The starting design is a helical minibinder of 87 residues, and its target is Csa5, a type I-A CRISPR-associated protein from a Nitrososphaeria archaeon.

Target sequence: MNPEAEESVEEKFSEIVNMLRFFSKIRRYSFLDRIGNALNYETIEFALWEAIRTFRSIYDSAKIEKIDNKERRYYEEDGKTYILPKIPEESQIIEFLRLAREEIGVARRLAIRALSFPYIVKEEE

Starting binder sequence: DEEEEELEELAKRLLELAENKNYDEVFDLGEEVAERLVKDDSYDDFMKALAKAGVKLGVSEVIKKNVAYHIKDQFKRKKKDDDDDDD

Folding the sequences together gives this model.
């Protein structure tokens, strides 16, 4: 798959990519590494469902702030505050797993591209 | 010895759940196991039990590795939380 097609696929799976990007900034979670280095579909499946469950727990317990009638959720660790991305839709998860089963190399590269864009940290003003 | 058998039974259950792709149950039990391992300081003993259980059940290295990773990650997180409560 050429790089241009991979960028299109990245847009299709943006919620999963954003979740993995969040996890990549937090050292005690290894989901991006486990998925990005996976040698088999079963490892990706296991790690992704573990990541989704972990993220939902973080998301549900997060502090909520309402700005301009929009709710934002924040995660705090080591004096840093992170804006939580959206929980990936189940349909996106199923489609990503289908991609991983059929083209594992594309799925791994997609996960690794989560490192290519800066994650926005909420900064003190 | 009785502790070793108990740890091995927990490991067998985790591996069976993972083999059947019962991920929610794997993760629920894994969190409970990790909490116990921090409390009892039995992480190394559990990892030995997991290896034994894997051989006895004949599960793939992939399944055993994925369960081990889950327990390791949970243990590290819960151990950090315990250390952070230190005055």
């Amino acid at each position: 798959m050429n790089p241009e097609a991979e960028e299109s696929v990245e847009e299709k799976f943006s919620e999963i990519v954003n979740m993995l990007r969040f996890f990549s900034k937090i050292r005690r979670y290894s989901f991006l590494d486990r998925i990005g280095n996976a040698l088999n579909y079963e490892t990706i499946e296991f790690a992704l469902w573990e990541a989704i469950r972990t993220f939902r727990s973080i998301y549900d317990s997060a502090k909520i702030e309402k700005i301009d009638n929009k709710e934002r959720r924040y995660y705090e660790e080591d004096g840093k505050t992170y804006i939580l991305p959206k929980i990936p839709e189940e349909s996106q998860i199923i489609e990503f797993l289908r991609l991983a089963r059929e083209e594992i190399g594309v799925a791994r590269r997609l996960a690794i591209r989560a490192l290519s864009f800066p994650y926005i940290v909420k900064e003190e003003e | 010895d009785e502790e070793e058998e108990e740890l091995e039974e927990l490991a067998k259950r985790l591996l069976e759940l993972a083999e059947n792709k019962n991920y929610d149950e794997v993760f629920d039990l894994g969190e409970e196991v990790a909490e116990r391992l921090v409390k009892d300081d039995s992480y190394d003993d559990f990892m030995k039990a997991l290896a034994k259980a894997g051989v006895k059940l004949g599960v793939s290295e992939v399944i055993k590795k994925n369960v081990a990773y889950h327990i390791k990650d949970q243990f590290k997180r819960k151990k950090k939380d315990d250390d952070d409560d230190d005055d």

Every structure here is a computed model, and every outcome is a prediction drawn from such models, not a measurement.

The binder rests on the target mainly through its second and fourth helices. From helix 2, Y23, V26 and F27 lie against a helical patch formed by target E45, F46, W49, E50 and R53, with salt bridges on either side. Helix 4 runs from binder V62, beside target N40, past target F46, E50 and R34 to the loop around target Y29. Each round modifies the current lead, initially this design, and is compared with it.

The first replacement is K21A, in the binder loop before helix 2, where the lysine packs against target E45 and forms a salt bridge with it. With K21A introduced, the predicted affinity falls. Alanine keeps no steady contact, which suggests that the charge pair is useful even at the edge of the interface.

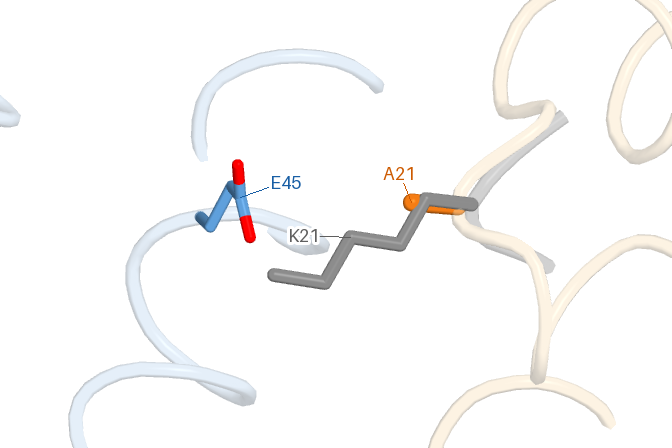
K21A beside target E45, with the old side chain in gray, the new one in orange and target residues in blue. Throughout, dashed lines are the polar contacts of just the one model drawn; only those that persist from model to model count as bonds in the text.

The next round combines D24S in helix 2 with N66F in helix 4. Binder D24 pairs with target R53, and binder N66 lies against target F46. After these replacements, the binder is predicted to bind much more loosely. The model finds no reliable placement for it, so a lost salt bridge cannot be distinguished from crowding by the new ring.

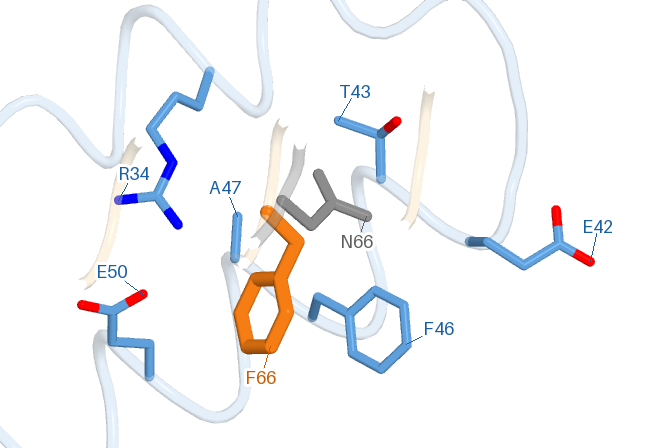
N66F with target R34, E42, T43, F46, A47 and E50.

F27I and N66T come next. Binder F27 packs against target F46, W49, E50 and R53, while N66 touches F46 from the other helix. The predicted change in binding is a large decrease, with no dependable pose. Both new side chains branch close to the backbone, which helices tolerate less well, but either could be responsible.

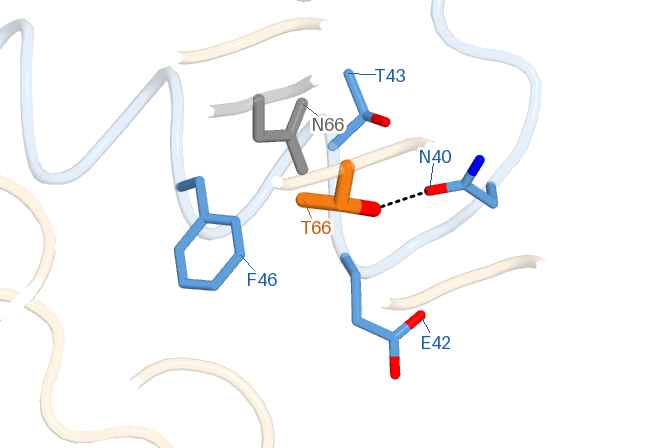
N66T with target N40, E42, T43 and F46.

Another round pairs F27D with H70F. The binder's F27 covers the patch around target F46, and its H70, in helix 4, touches F46 and hydrogen-bonds to target E50. With both introduced, the computed affinity drops sharply, and the binder's position becomes uncertain. Aspartate would bring negative charge near E50, and phenylalanine cannot make the histidine's hydrogen bond, so both are plausible causes.

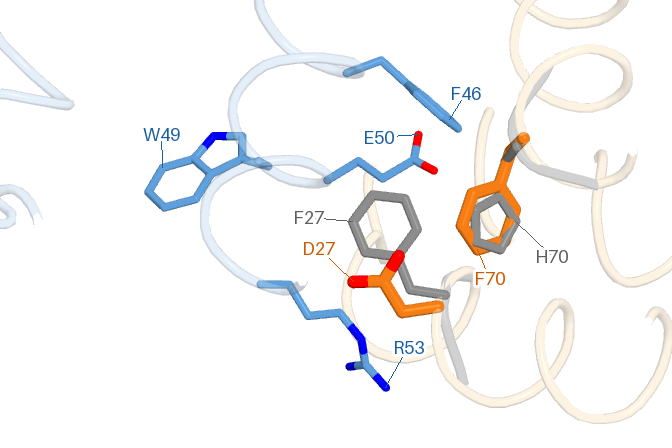
F27D and H70F, laid onto the earlier design's pose, with target F46, W49, E50 and R53.

F27Q alone exchanges the ring that lies against target F46, W49, E50 and R53 for a polar amide. After F27Q, the binder is expected to bind far more weakly. The pose shifts, and glutamine touches only E50. With no second replacement involved, this points to the ring's packing as an anchor for helix 2.

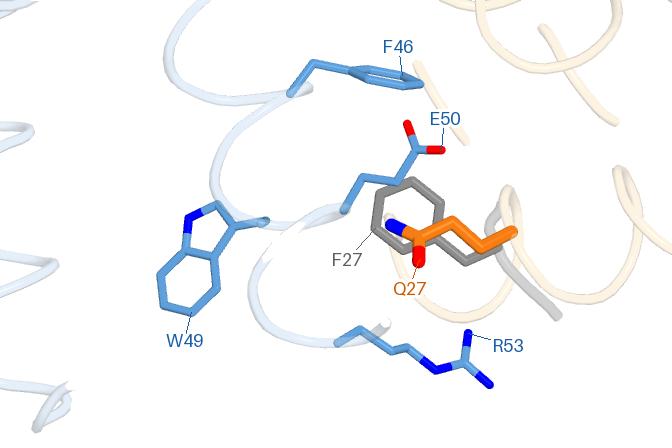
F27Q with target F46, W49, E50 and R53.

F27E puts an acid in place of the same ring, within that patch of aromatic and charged target residues. The predicted effect on binding is a steep decline, and no convincing complex emerges. Glutamate could in principle pair with target R53, but that apparently cannot offset losing a nonpolar surface and adding charge beside target E50.

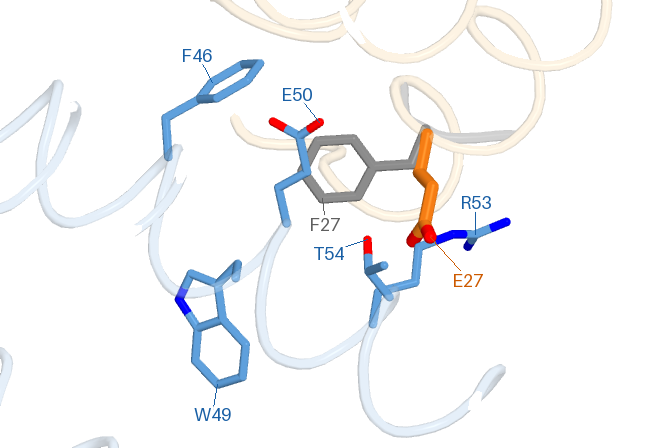
F27E, laid onto the earlier design's pose, with target F46, W49, E50, R53 and T54.

F27Q then returns with R77K. Besides the ring on target F46 and W49, this alters the helix 4 arginine that rests on target R28 and Y29. With the pair introduced, the modelled affinity falls a long way, and the pose is unresolved. F27Q is already costly alone, so little can be learned about the lysine.

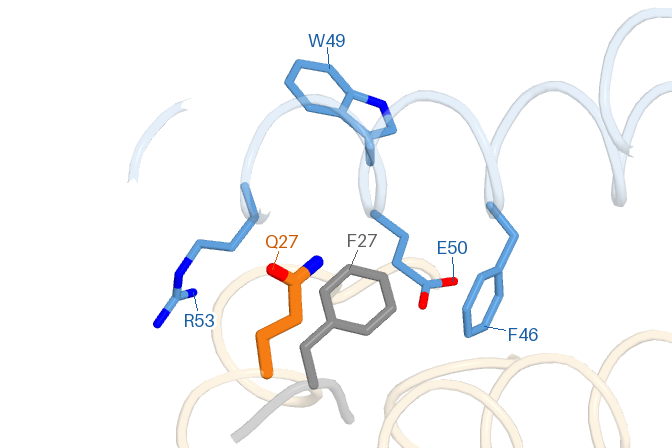
F27Q with target F46, W49, E50 and R53.

The next replacements, V62T and H70S, are both in helix 4. Binder V62 touches target N40, and binder H70 packs on target F46 and E50 while hydrogen-bonding to the latter. After these replacements, the binder is predicted to bind tighter, and this variant becomes the current lead.

Threonine, about the size of valine, adds a hydrogen bond to N40 and touches target E42. Serine keeps the hydrogen bond to E50 and the contact with F46, although binder V26 loses touch with F46. Small hydroxyl side chains seem to suit these polar partners, but the credit belongs to the two replacements jointly.

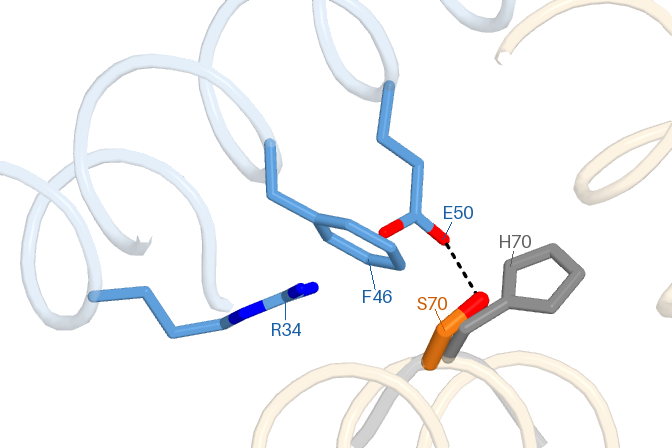
H70S with target R34, F46 and E50.

T62R and S70L revisit those positions, where the lead hydrogen-bonds to target N40 and E50 respectively. The expected effect on binding is a large loss. Arginine gains a salt bridge to target E42 and leucine packs on F46 and E50, but both hydrogen bonds disappear, as does a salt bridge between binder E31 and target R53. Larger side chains may fit poorly here, though their effects are not separated. The lead keeps T62 and S70.

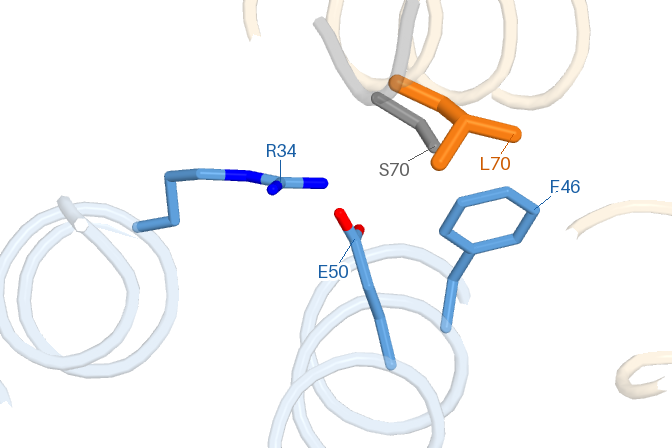
S70L with target R34, F46 and E50.

D28W and D81H each replace a binder aspartate: D28 in helix 2 pairs with target R53, and D81 in helix 4 with target R28. With both introduced, the predicted affinity holds about steady. Tryptophan only grazes R53, and histidine has no lasting contact. These salt bridges appear dispensable, perhaps because water competes for them, but the variant is not carried forward.

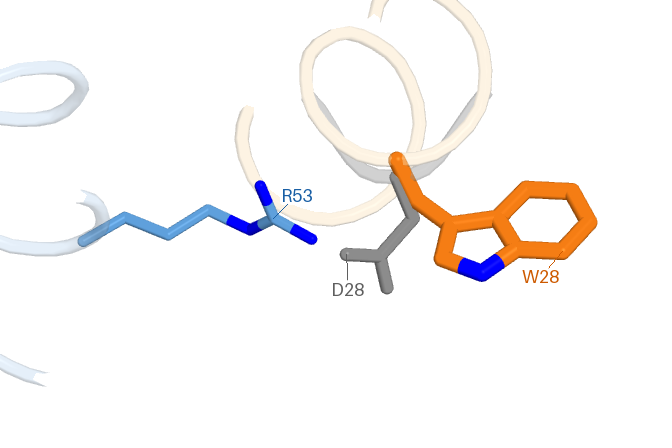
D28W beside target R53.

N66K and Y69F follow in helix 4. In the current lead, N66 hydrogen-bonds to target T43 and packs on T43 and F46, while Y69 lies against target R34. After these replacements, the binder is expected to bind much less tightly. No trustworthy pose is available to explain why. A long, charged lysine is a bigger change than removing a hydroxyl, but neither is tested alone.

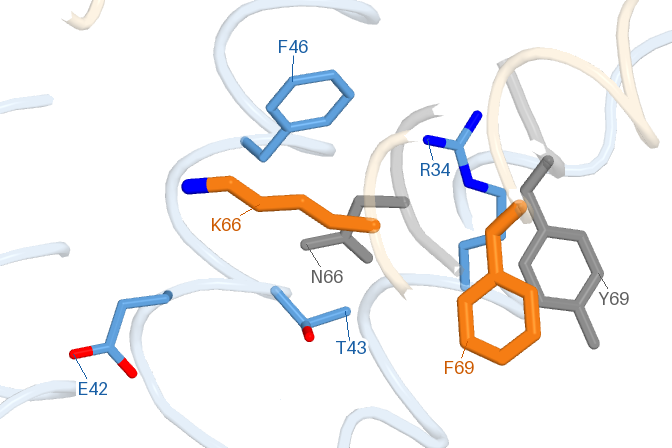
N66K and Y69F with target R34, E42, T43 and F46.

The next round joins Y23K to T62P. Binder Y23 hydrogen-bonds to target E45 and packs on E45, F46 and W49, and binder T62 hydrogen-bonds to target N40 and touches E42. The computed change in binding is a large decrease. Lysine forms a salt bridge with E45 and still reaches W49, but leaves F46. Proline touches N40 without the hydrogen bond and may strain helix 4. Either replacement could outweigh the new charge pair.

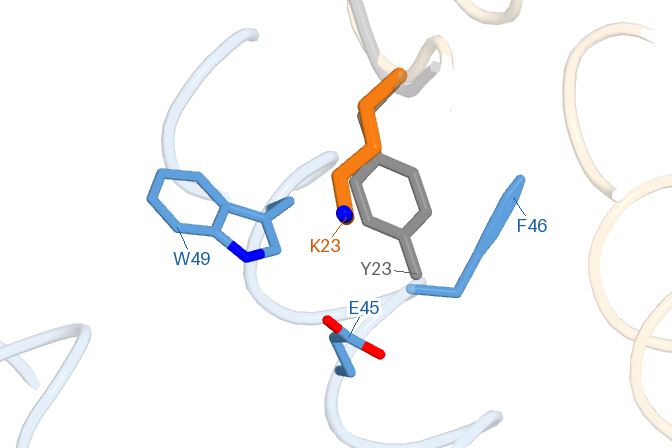
Y23K with target E45, F46 and W49.

F27M offers a flexible, nonpolar side chain in place of the ring against target F46, W49, E50 and R53. With F27M introduced, the predicted affinity falls, though less severely than with glutamine or glutamate. Methionine keeps F46, E50 and R53 but misses W49. Nonpolar character seems to do part of the job, while a broad, flat ring covers the patch more fully.

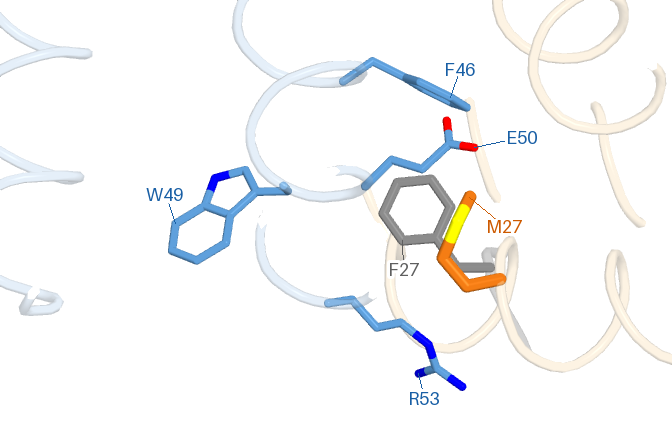
F27M with target F46, W49, E50 and R53.

Q74R changes a helix 4 glutamine that only brushes target E50. After Q74R, the binder is predicted to bind more tightly, and the replacement joins T62 and S70 in the current lead.

Arginine packs against E50, forms a salt bridge with it and hydrogen-bonds to target T54. Its length and positive charge probably let it use polar groups that glutamine left unengaged. Other contacts adjust too: binder D73 gains a hydrogen bond to the backbone of target S30, while binder S70 loses its packing on F46.

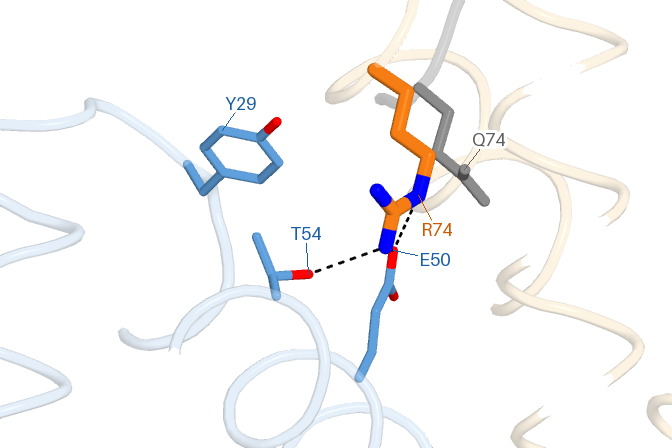
Q74R with target Y29, E50 and T54.

R74L puts leucine in place of that arginine, the partner of target E50 and T54. The predicted result is weaker binding. Leucine makes no persistent contact, and binder D24 loses its hold on target R53. This supports the inference that the position needs reach and polar bonding, so R74 stays.

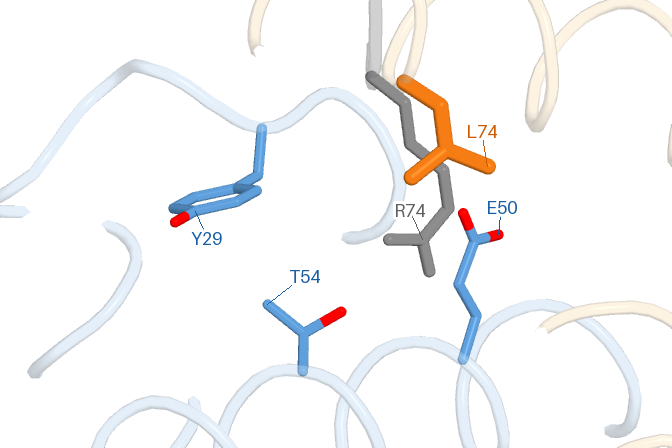
R74L with target Y29, E50 and T54.

D73F replaces a helix 4 aspartate that packs on target Y29 and S30, hydrogen-bonds to the side chain and backbone of S30, and pairs with target R34. With D73F introduced, the modelled affinity declines. The ring packs on target Y29, F31 and E50, but the aspartate's polar bonds are gone, along with the bond from binder R74 to target T54. The new packing apparently does not repay those losses.

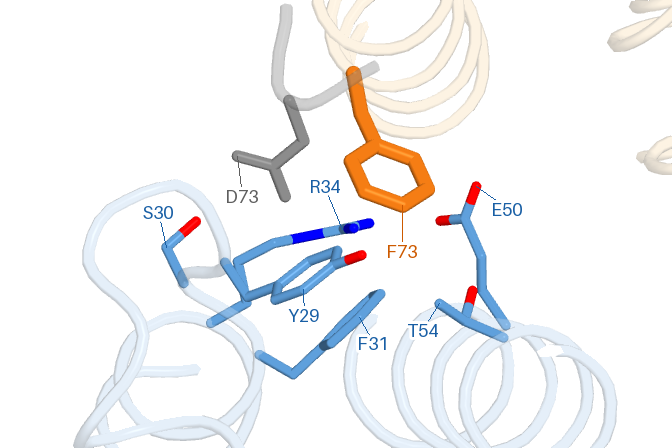
D73F with target Y29, S30, F31, R34, E50 and T54.

F27R and D73Y together replace the binder's ring on target F46 and W49 and its acid at target S30 and R34. After both, the binder is expected to bind far more loosely, and the model cannot place it with confidence. The outcome agrees with the single replacements at both positions, without showing which matters more.

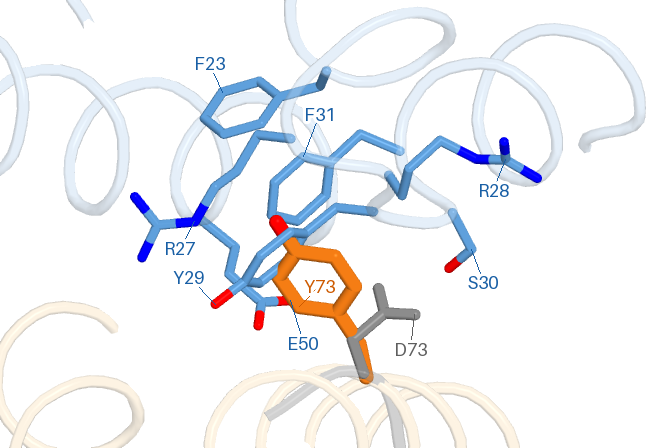
D73Y, laid onto the earlier design's pose, with target F23, R27, R28, Y29, S30, F31 and E50.

The best design overall carries V62T, H70S and Q74R. It is predicted to bind far better than the starting design, and its interface is modelled with confidence.

Final binder sequence: DEEEEELEELAKRLLELAENKNYDEVFDLGEEVAERLVKDDSYDDFMKALAKAGVKLGVSETIKKNVAYSIKDRFKRKKKDDDDDDD

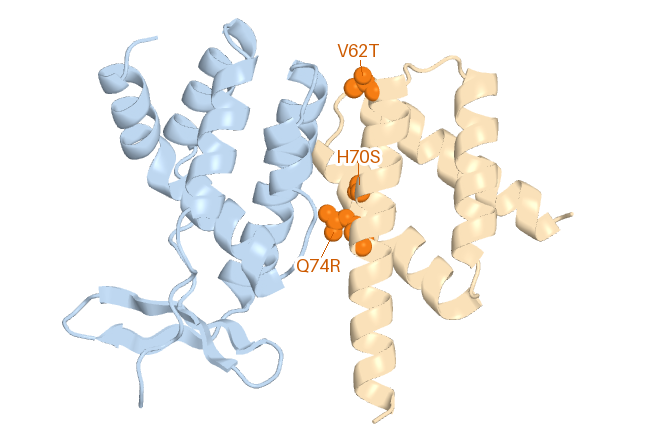
The whole final complex, with the target in pale blue, the binder in pale orange and the side chains that differ from the start as orange spheres.

Against this target, the predictions favor an aromatic anchor on helix 2 and well-matched polar groups on helix 4. Phenylalanine at binder position 27 covers target F46 and W49, with methionine only a partial substitute. Binder Y23 shares that patch, though it is never changed alone, and binder K21 supplies a positive partner for target E45.

On helix 4, the models favor threonine at 62 together with serine at 70, hydrogen-bonding to target N40 and E50. They prefer aspartate at 73 for target S30 and R34, and arginine at 74 for target E50 and T54. Binder N66 is prudent to keep, although every test of it includes another replacement, whereas the acids at binder positions 28 and 81 look open to change. The predictions argue against polar or charged side chains at position 27, and against trading helix 4's hydrogen bonds and its salt bridges to target R34 and E50 for nonpolar bulk.